# Learning a Binding Surface, Change by Change: a Nanobody against a DUF1492 Domain-Containing Protein

The target is a DUF1492 domain-containing protein from Oscillospiraceae.

Target sequence: MTEENRAKVRWLSRYQRLGQRVDERFEELAAWRSRATRMGPRLTDGPRALREGSRIEEAVERIIDIEGEIAREIDEMAAARGEIRAAVAGVEDDTLALLLEKRYLAAKTWEEIAGEMGYSTMQVWRLHQKGLGSLPRGAERGFE

Starting nanobody (VHH), numbered sequentially along the chain: EVQLVESGGGLVQAGGSLRLSCVASGINFKDSLNAWYRQPPGNERDWVATIFRNGQVYADSVKGRFTVSRDNAKNTLYLQMNSLEPEDTATYYCWDLAAEIWGQGTLVTVSS

This is the structural model for those sequences.
Amino acid sequence: MTEENRAKVRWLSRYQRLGQRVDERFEELAAWRSRATRMGPRLTDGPRALREGSRIEEAVERIIDIEGEIAREIDEMAAARGEIRAAVAGVEDDTLALLLEKRYLAAKTWEEIAGEMGYSTMQVWRLHQKGLGSLPRGAERGFE
Amino acid sequence: EVQLVESGGGLVQAGGSLRLSCVASGINFKDSLNAWYRQPPGNERDWVATIFRNGQVYADSVKGRFTVSRDNAKNTLYLQMNSLEPEDTATYYCWDLAAEIWGQGTLVTVSS
């Protein structure tokens, strides 16, 4: 695979990678929410409340930060999906466009694509290379 | 072919509760990212809540009062709205990322 085609694959894979990153953020968020819930005795007040208050404030701040990161990454997912779909729509050959959609928007394995389109895995590989070559110029440059 | 239909809106007094539903046809909500948005009268559409796989995130204005959930077997997205305030008055829209579609909306009016 050429370096140009590797760059296109990295760019086309952004939607899936952002989705995985959002999953990781949600897992981290769940862990912090669970931690904050188990800080239950923070309702006990007194001189020690200052230290417990600081731990609680840290947890709340971390939760807020993670929620903000999730919101931004979801916006990036939506933008990336739109950009990828527009680039794939620019591929004139319907078979090549369909293959790229199945791979990069529907997240299908090469075996699934081969079965659905009625090709061998070798044929799918060759069509994939042709599809990458048919992408509009600049698609791999990280459009907005 | 692909359609989202919201329901459950109506008139409710401040402090009350409503549950909105969004039923999908032609697509499957499983593993998709879904969101609720709302458009107050005369204003722009605002994000309310998002659900993705196993996680949810909420706008600050609705945290603790609203809960988004999804029943994949019924292909239905829900928004449970509690402690409603007049500022929650809006048309509520369901959104699906994978299909990039919106529903037609369901009106919620909260009277003081």

Every structure and every verdict on binding below comes out of a computer model; nothing here has been measured at the bench.

## Gly55→Ile and Glu100→Gln

Q: The starting nanobody is the first baseline, the design each new one is compared with. What happens when Gly55 in CDR2 becomes isoleucine and Glu100 in CDR3 becomes glutamine?

A: The design is computed to be strongly unfavorable, so the baseline stays. In the baseline, Gly55 only grazes the target's Phe26, while Glu100 forms a salt bridge with the target's Arg85. Glutamine has no charge to keep that bridge, and isoleucine puts a greasy side chain where there was none. The model finds no trustworthy placement for this design, so its contacts cannot say which change matters more.

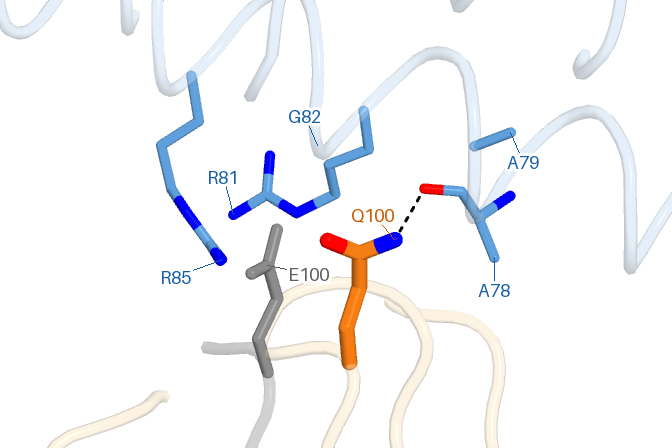
Glu100→Gln, with the old side chain in gray, the new one in orange and target residues including Arg81 and Arg85 in blue. Here and below, any dashes link polar atoms that lie close in one sampled model; a bond that most other predictions lack is treated as absent in the text.

## Phe52→Tyr and Glu100→Leu

Q: Now Phe52 in CDR2 becomes tyrosine, and Glu100 becomes leucine. How does this pair compare with the baseline?

A: It is computed to be favorable, and it becomes the new baseline. Tyr52 still rests against the target's Val22 and Phe26, though it leaves Gly19. Leu100 gives up the salt bridge with Arg85 and instead lies against Ala78, Arg81 and Arg85. Nearby, the binder's Trp95 now touches Ala78, and the backbone of Ala99 hydrogen-bonds to Arg85. Nonpolar contact at position 100 may more than repay the lost charge pair, but the two changes are not separated.

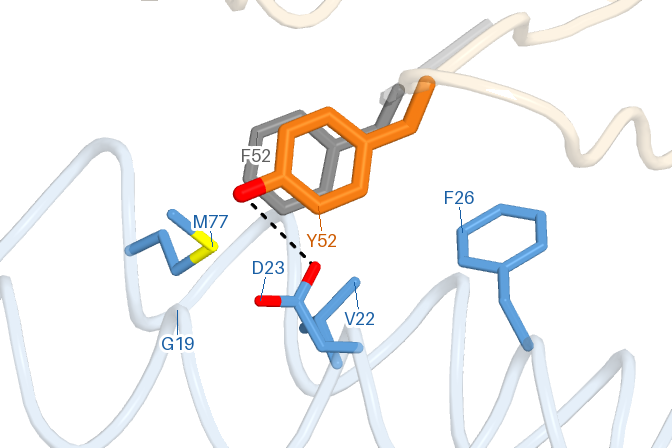
Phe52→Tyr beside the target's Val22, Asp23 and Phe26.

## Leu97→Trp and Leu100→Met

Q: Two CDR3 leucines change together: Leu97 to tryptophan and Leu100 to methionine. Does the surface accept them?

A: The pair is computed to be strongly unfavorable, and the baseline is kept. There, Leu97 nestles against the target's Tyr15, Met77 and Ala78, and Leu100 covers Ala78, Arg81 and Arg85. With the changes, the model settles on no reliable pose. Tryptophan is much larger than leucine and may not fit, but methionine's share in the result is unknown.

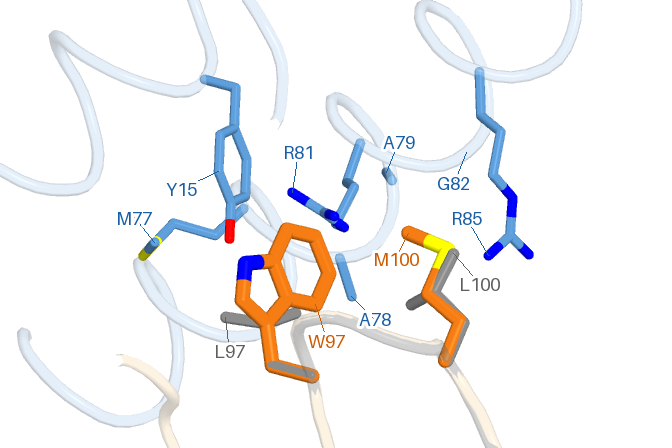
Leu97→Trp and Leu100→Met, laid onto the earlier design's pose, near the target's Tyr15, Met77, Ala78 and Arg85.

## Tyr52→Arg and Leu100→Phe

Q: The target offers an acidic residue, Asp23, close to position 52. What if Tyr52 becomes arginine while Leu100 becomes phenylalanine?

A: This design is computed to be strongly unfavorable and is not carried forward. Arg52 does form a salt bridge with Asp23 and still touches Phe26, but contact with Val22 is gone. Phe100 keeps Ala78 and Arg81 and loses Arg85, while the backbone of Leu97 gains a hydrogen bond to Arg81. The new bonds do not rescue the design, and the contacts alone do not account for so large a drop.

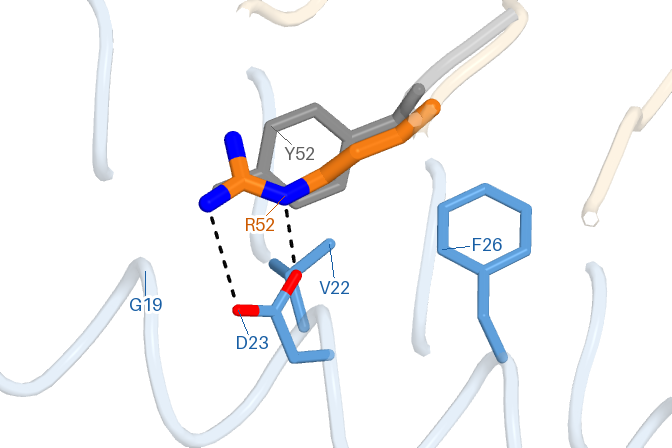
Tyr52→Arg beside the target's Val22, Asp23 and Phe26.

## Leu33→Phe and Gln56→Asp

Q: Leu33 in CDR1 becomes phenylalanine, and Gln56 in CDR2 becomes aspartate. Do a larger ring and a new negative charge alter the prediction?

A: Hardly: the design is computed to be about neutral, so the baseline remains. Leu33 touches only the target's Ile74, whereas Phe33 also reaches Val22 and Met77. Position 56 keeps its backbone hydrogen bond to Arg33, and the aspartate adds a salt bridge to the same arginine. Meanwhile Tyr52 loses Val22. More contacts do not bring a better prediction here, and the contacts themselves do not show why.

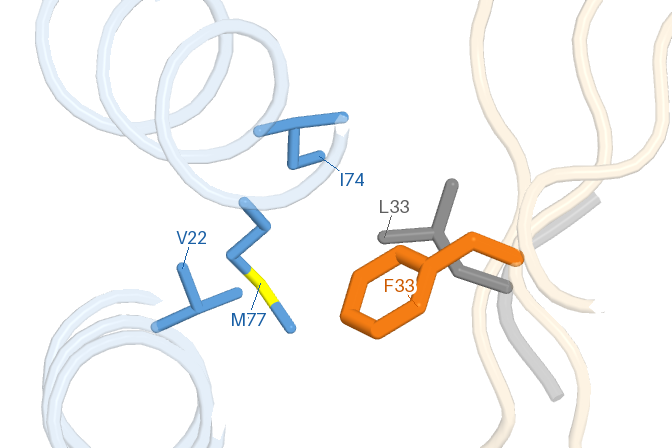
Leu33→Phe with the target's Val22, Ile74 and Met77.

## Gly55→Asp and Val57→Pro

Q: Back in CDR2, Gly55 becomes aspartate and Val57 becomes proline. Which way does the prediction move?

A: This design is computed to be favorable and takes over as the baseline. Asp55 now lies against the target's Phe26, which glycine barely met. Pro57 keeps Phe26 and Glu67 but gives up Ile70. Around them, Trp47 touches Glu67, the backbone of Tyr58 hydrogen-bonds to Glu67, and Asp60 meets Ile64, while Tyr52 loses Val22. The extra contacts around Glu67 probably help, though neither change can claim them alone.

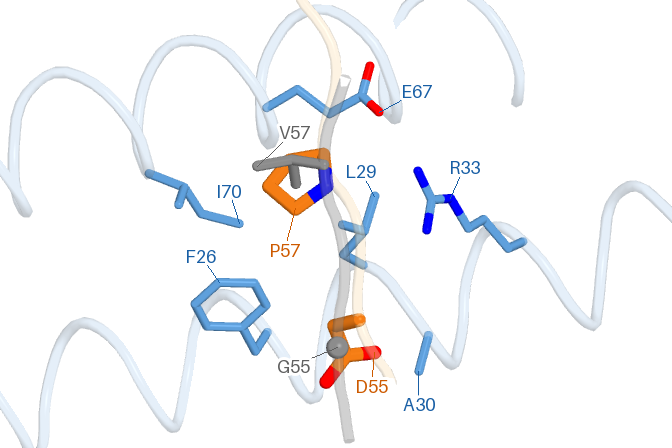
Gly55→Asp and Val57→Pro near the target's Phe26, Arg33, Glu67 and Ile70.

## Arg53→Phe and Ala98→Ile

Q: Arg53 in CDR2 becomes phenylalanine, and Ala98 in CDR3 becomes isoleucine. Can both positions turn greasier?

A: Together they are computed to be strongly unfavorable, leaving the baseline in place. Arg53 makes only slight contact with the target's Asp23, and the backbone of Ala98 hydrogen-bonds to Arg81. No dependable pose emerges for the new design. Phenylalanine removes a positive charge near an acidic residue, which may hurt, but the isoleucine could equally be to blame.

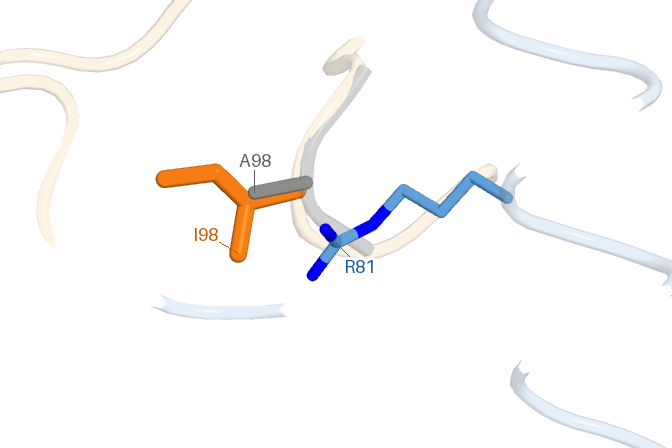
Ala98→Ile, laid onto the earlier design's pose, beside the target's Arg81.

## Asp55→Leu and Tyr58→Asn

Q: What if Asp55 becomes leucine and Tyr58, also in CDR2, becomes asparagine?

A: The result is computed to be strongly unfavorable, and the baseline holds. Leu55 touches Phe26 just as Asp55 did. Asn58, however, has no steady contact with the target, so the backbone hydrogen bond to Glu67 disappears, and Pro57 also leaves Glu67. Losing this hold on Glu67 likely contributes, although the leucine may matter too.

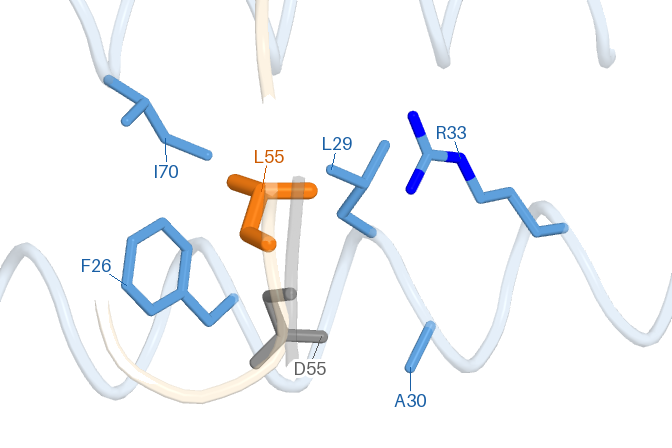
Asp55→Leu with the target's Phe26, Ala30 and Arg33.

## Tyr52→Ile and Leu97→Phe

Q: One change removes a ring and the other adds one: Tyr52 becomes isoleucine and Leu97 becomes phenylalanine. Does the exchange pay?

A: It is computed to be strongly unfavorable, so the earlier design stays ahead. In the baseline, Tyr52 lies on the target's Phe26, and Leu97 on Met77 and Ala78. The model cannot place the new design with any assurance. Isoleucine lacks the aromatic ring that tyrosine brings to Phe26, a possible cost, but the change at 97 clouds the reading.

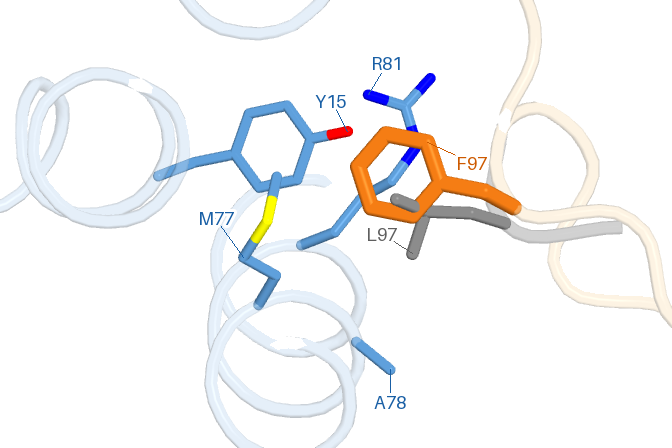
Leu97→Phe, laid onto the earlier design's pose, near the target's Tyr15, Met77 and Ala78.

## Leu33→Trp and Ala98→Trp

Q: Can the interface take two tryptophans, one replacing Leu33 in CDR1 and one replacing Ala98 in CDR3?

A: This is computed to be strongly unfavorable, and nothing carries forward. Leu33 contacts Ile74, and Ala98 bonds through its backbone to Arg81. With both tryptophans the predicted placement is unreliable. Two such large side chains may simply crowd the surface, though the model does not show where.

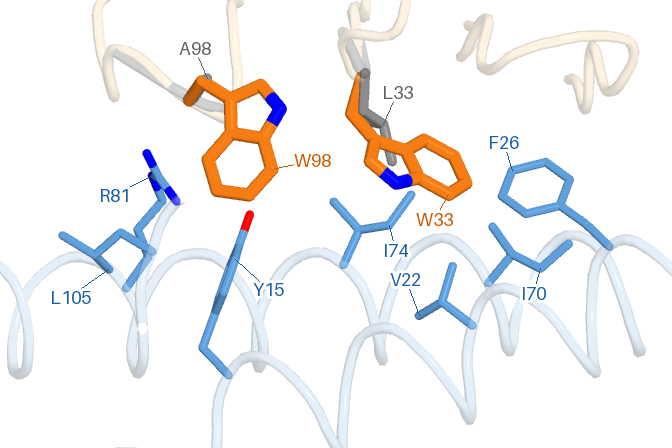
Leu33→Trp and Ala98→Trp, laid onto the earlier design's pose, near the target's Ile74 and Arg81.

## Asp55→Phe and Leu97→Phe

Q: Phenylalanine now replaces both Asp55 and Leu97. What does the model make of it?

A: The design is computed to be strongly unfavorable, and the baseline is unchanged. Asp55 had touched Phe26, and Leu97 had touched Met77 and Ala78; neither contact can be followed, because no pose is trustworthy. Phenylalanine at 97 has now appeared in two poor designs, each time with a partner that might share the fault.

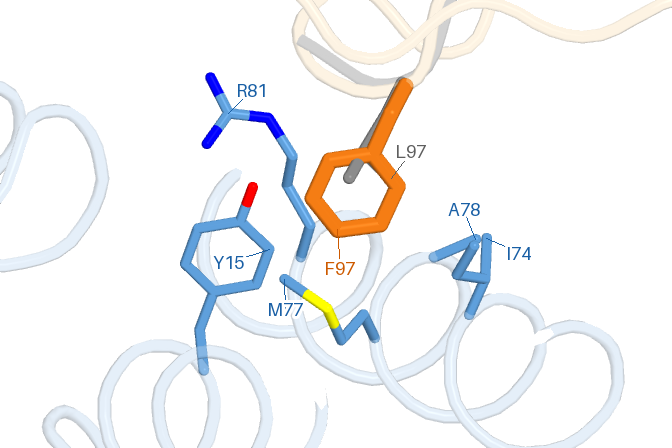
Leu97→Phe, laid onto the earlier design's pose, with the target's Tyr15, Ile74, Met77 and Arg81.

## Leu33→Tyr and Pro57→Gln

Q: Leu33 becomes tyrosine and Pro57 becomes glutamine, making both positions more polar. Is that tolerated?

A: The pair is computed to be strongly unfavorable, and the baseline survives. Leu33 meets the nonpolar Ile74, and Pro57 lies against Phe26 and Glu67. The model offers no firm pose for the replacements. Added polarity beside Ile74 and Phe26 is a plausible cost, but which position pays it is unclear.

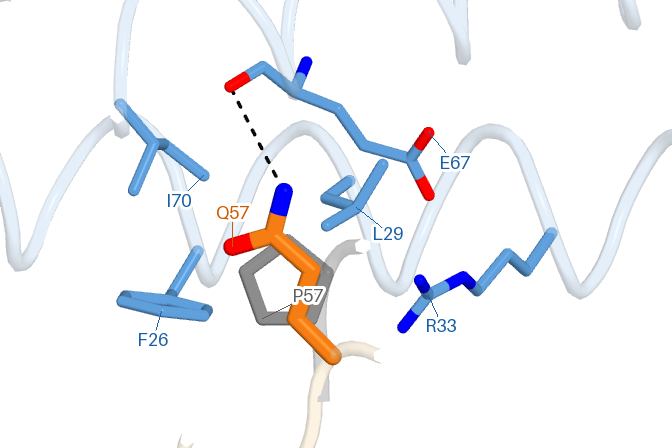
Pro57→Gln beside the target's Phe26, Glu67 and Ile70.

## Leu97→Asn and Leu100→Asp

Q: The two CDR3 leucines turn polar: Leu97 to asparagine and Leu100 to aspartate. Could the acid make use of the target's arginines?

A: The design is computed to be strongly unfavorable, so both leucines stay. They cover Met77 and Ala78 from position 97, and Ala78, Arg81 and Arg85 from position 100. No credible pose shows aspartate pairing with an arginine. Both changes give up nonpolar surface, which probably costs more than polarity returns.

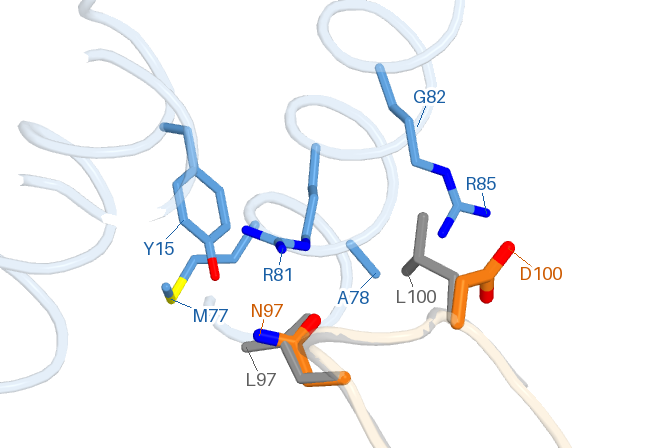
Leu97→Asn and Leu100→Asp, laid onto the earlier design's pose, near the target's Met77, Ala78, Arg81 and Arg85.

## Leu33→Ile and Gln56→Asn

Q: These are small changes in size: Leu33 to isoleucine and Gln56 to asparagine. Do they register at all?

A: They do: the design is computed to be favorable and becomes the baseline. Ile33 keeps Ile74 and adds Met77. Asn56 retains the backbone hydrogen bond to Arg33. Tyr52 regains Val22 and meets Asp23, and Arg53 now touches Phe26, while Asp55 leaves Phe26. The gain may come from this broader contact, but the pair was tried only together.

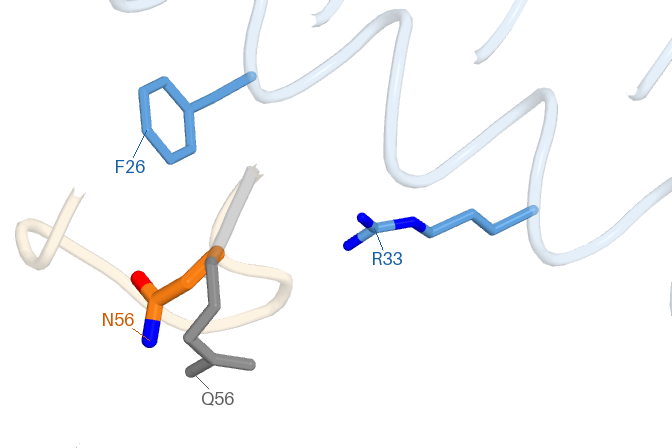
Gln56→Asn near the target's Phe26 and Arg33.

## Arg53→Lys and Leu100→Asp

Q: Arg53 becomes lysine, keeping its positive charge, and Leu100 becomes aspartate. What is the effect?

A: The design is computed to be unfavorable, though less severely than many, and the baseline stays. Lys53 keeps the salt bridge with Asp23 and the contact with Phe26, but loses arginine's side-chain hydrogen bond to the backbone of Asp23. Asp100 retains only a faint touch on Arg85, and the backbone bond to Arg85 passes from Ala99 to Ala98. The lost nonpolar contact at 100 is a likely factor.

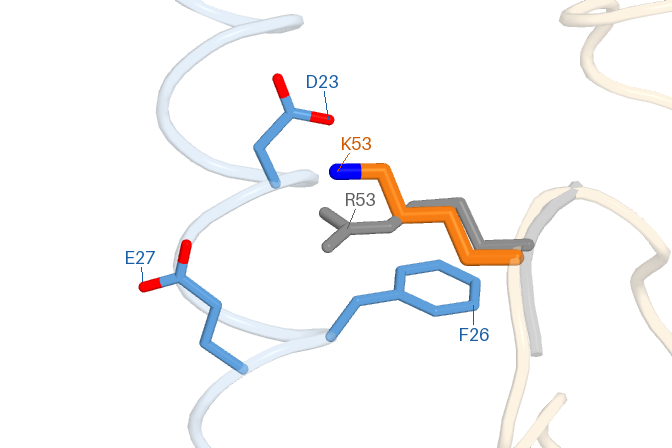
Arg53→Lys with the target's Asp23, Phe26 and Glu27.

## Pro57→Ile and Ala98→Phe

Q: Pro57 becomes isoleucine and Ala98 becomes phenylalanine. Where does this leave the design?

A: It is computed to be about neutral, so the baseline is not replaced. Ile57 keeps Phe26, Glu67 and Ile70, and the backbone of residue 98 still bonds to Arg81. Elsewhere, Asp55 regains Phe26, while Thr50 loses Ile74 and Tyr52 loses Val22 and Asp23. These gains and losses may roughly cancel.

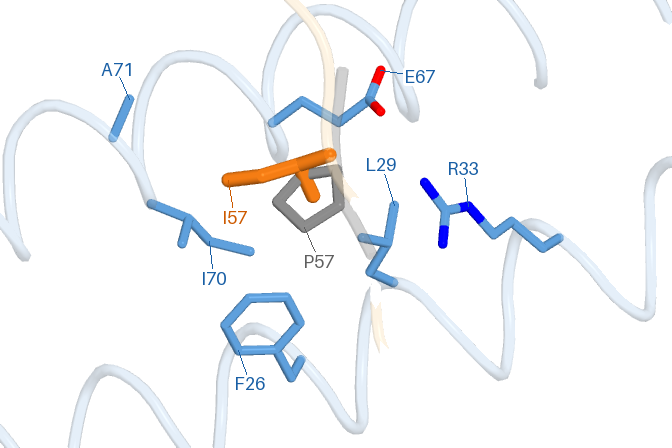
Pro57→Ile beside the target's Phe26, Glu67 and Ile70.

## The design that remains

The best design is therefore the one made by Leu33→Ile and Gln56→Asn on top of the earlier accepted changes. Against the starting nanobody it is computed to be strongly favorable, with a confidently predicted interface.

Final design: EVQLVESGGGLVQAGGSLRLSCVASGINFKDSINAWYRQPPGNERDWVATIYRNDNPYADSVKGRFTVSRDNAKNTLYLQMNSLEPEDTATYYCWDLAALIWGQGTLVTVSS

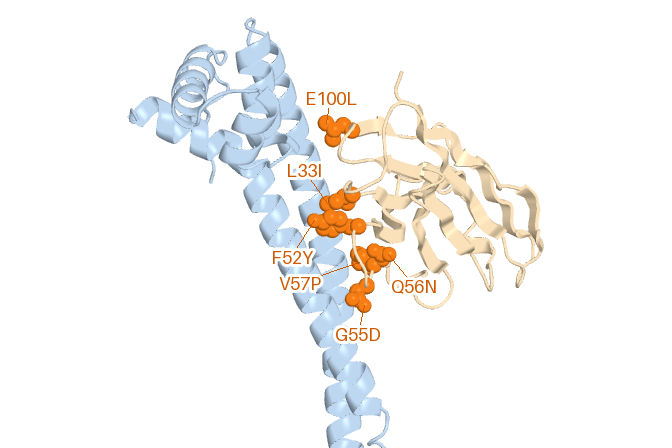
The whole final complex, with the target in pale blue, the binder in pale orange and the side chains that differ from the start as orange spheres.

## What this target wants from a binder

The predictions favor a nonpolar CDR3 contact on the target's Met77, Ala78, Arg81 and Arg85. Leucine is the best choice seen at 97 and 100; tryptophan, phenylalanine and asparagine at 97, and methionine, phenylalanine and aspartate at 100, appear only in unfavorable designs, always with a partner change. At 98 the backbone bond to Arg81 seems to be what counts in the model: phenylalanine keeps it in a neutral design, while isoleucine and tryptophan sit in poor ones.

In CDR2, the predictions favor tyrosine at 52, against Val22, Asp23 and Phe26, and arginine at 53, paired with Asp23. Position 55 seems to suit aspartate; isoleucine, leucine and phenylalanine there all belong to strongly unfavorable pairs. Position 56 works through its backbone on Arg33, so its side chain looks less critical. Proline at 57 is favored, with isoleucine a possible substitute and glutamine doubtful. Keeping Tyr58 also looks wise, for its backbone bond to Glu67.

At 33, a compact aliphatic side chain such as isoleucine suits Ile74 and Met77; phenylalanine is neutral in its one pair, and tryptophan and tyrosine are risky. The framework helps too, with Lys63 bridging to Glu67 and Tyr37 hydrogen-bonding to Asp75. Above all, the predictions caution against bulk at position 97 and against counting a new salt bridge as a sure gain.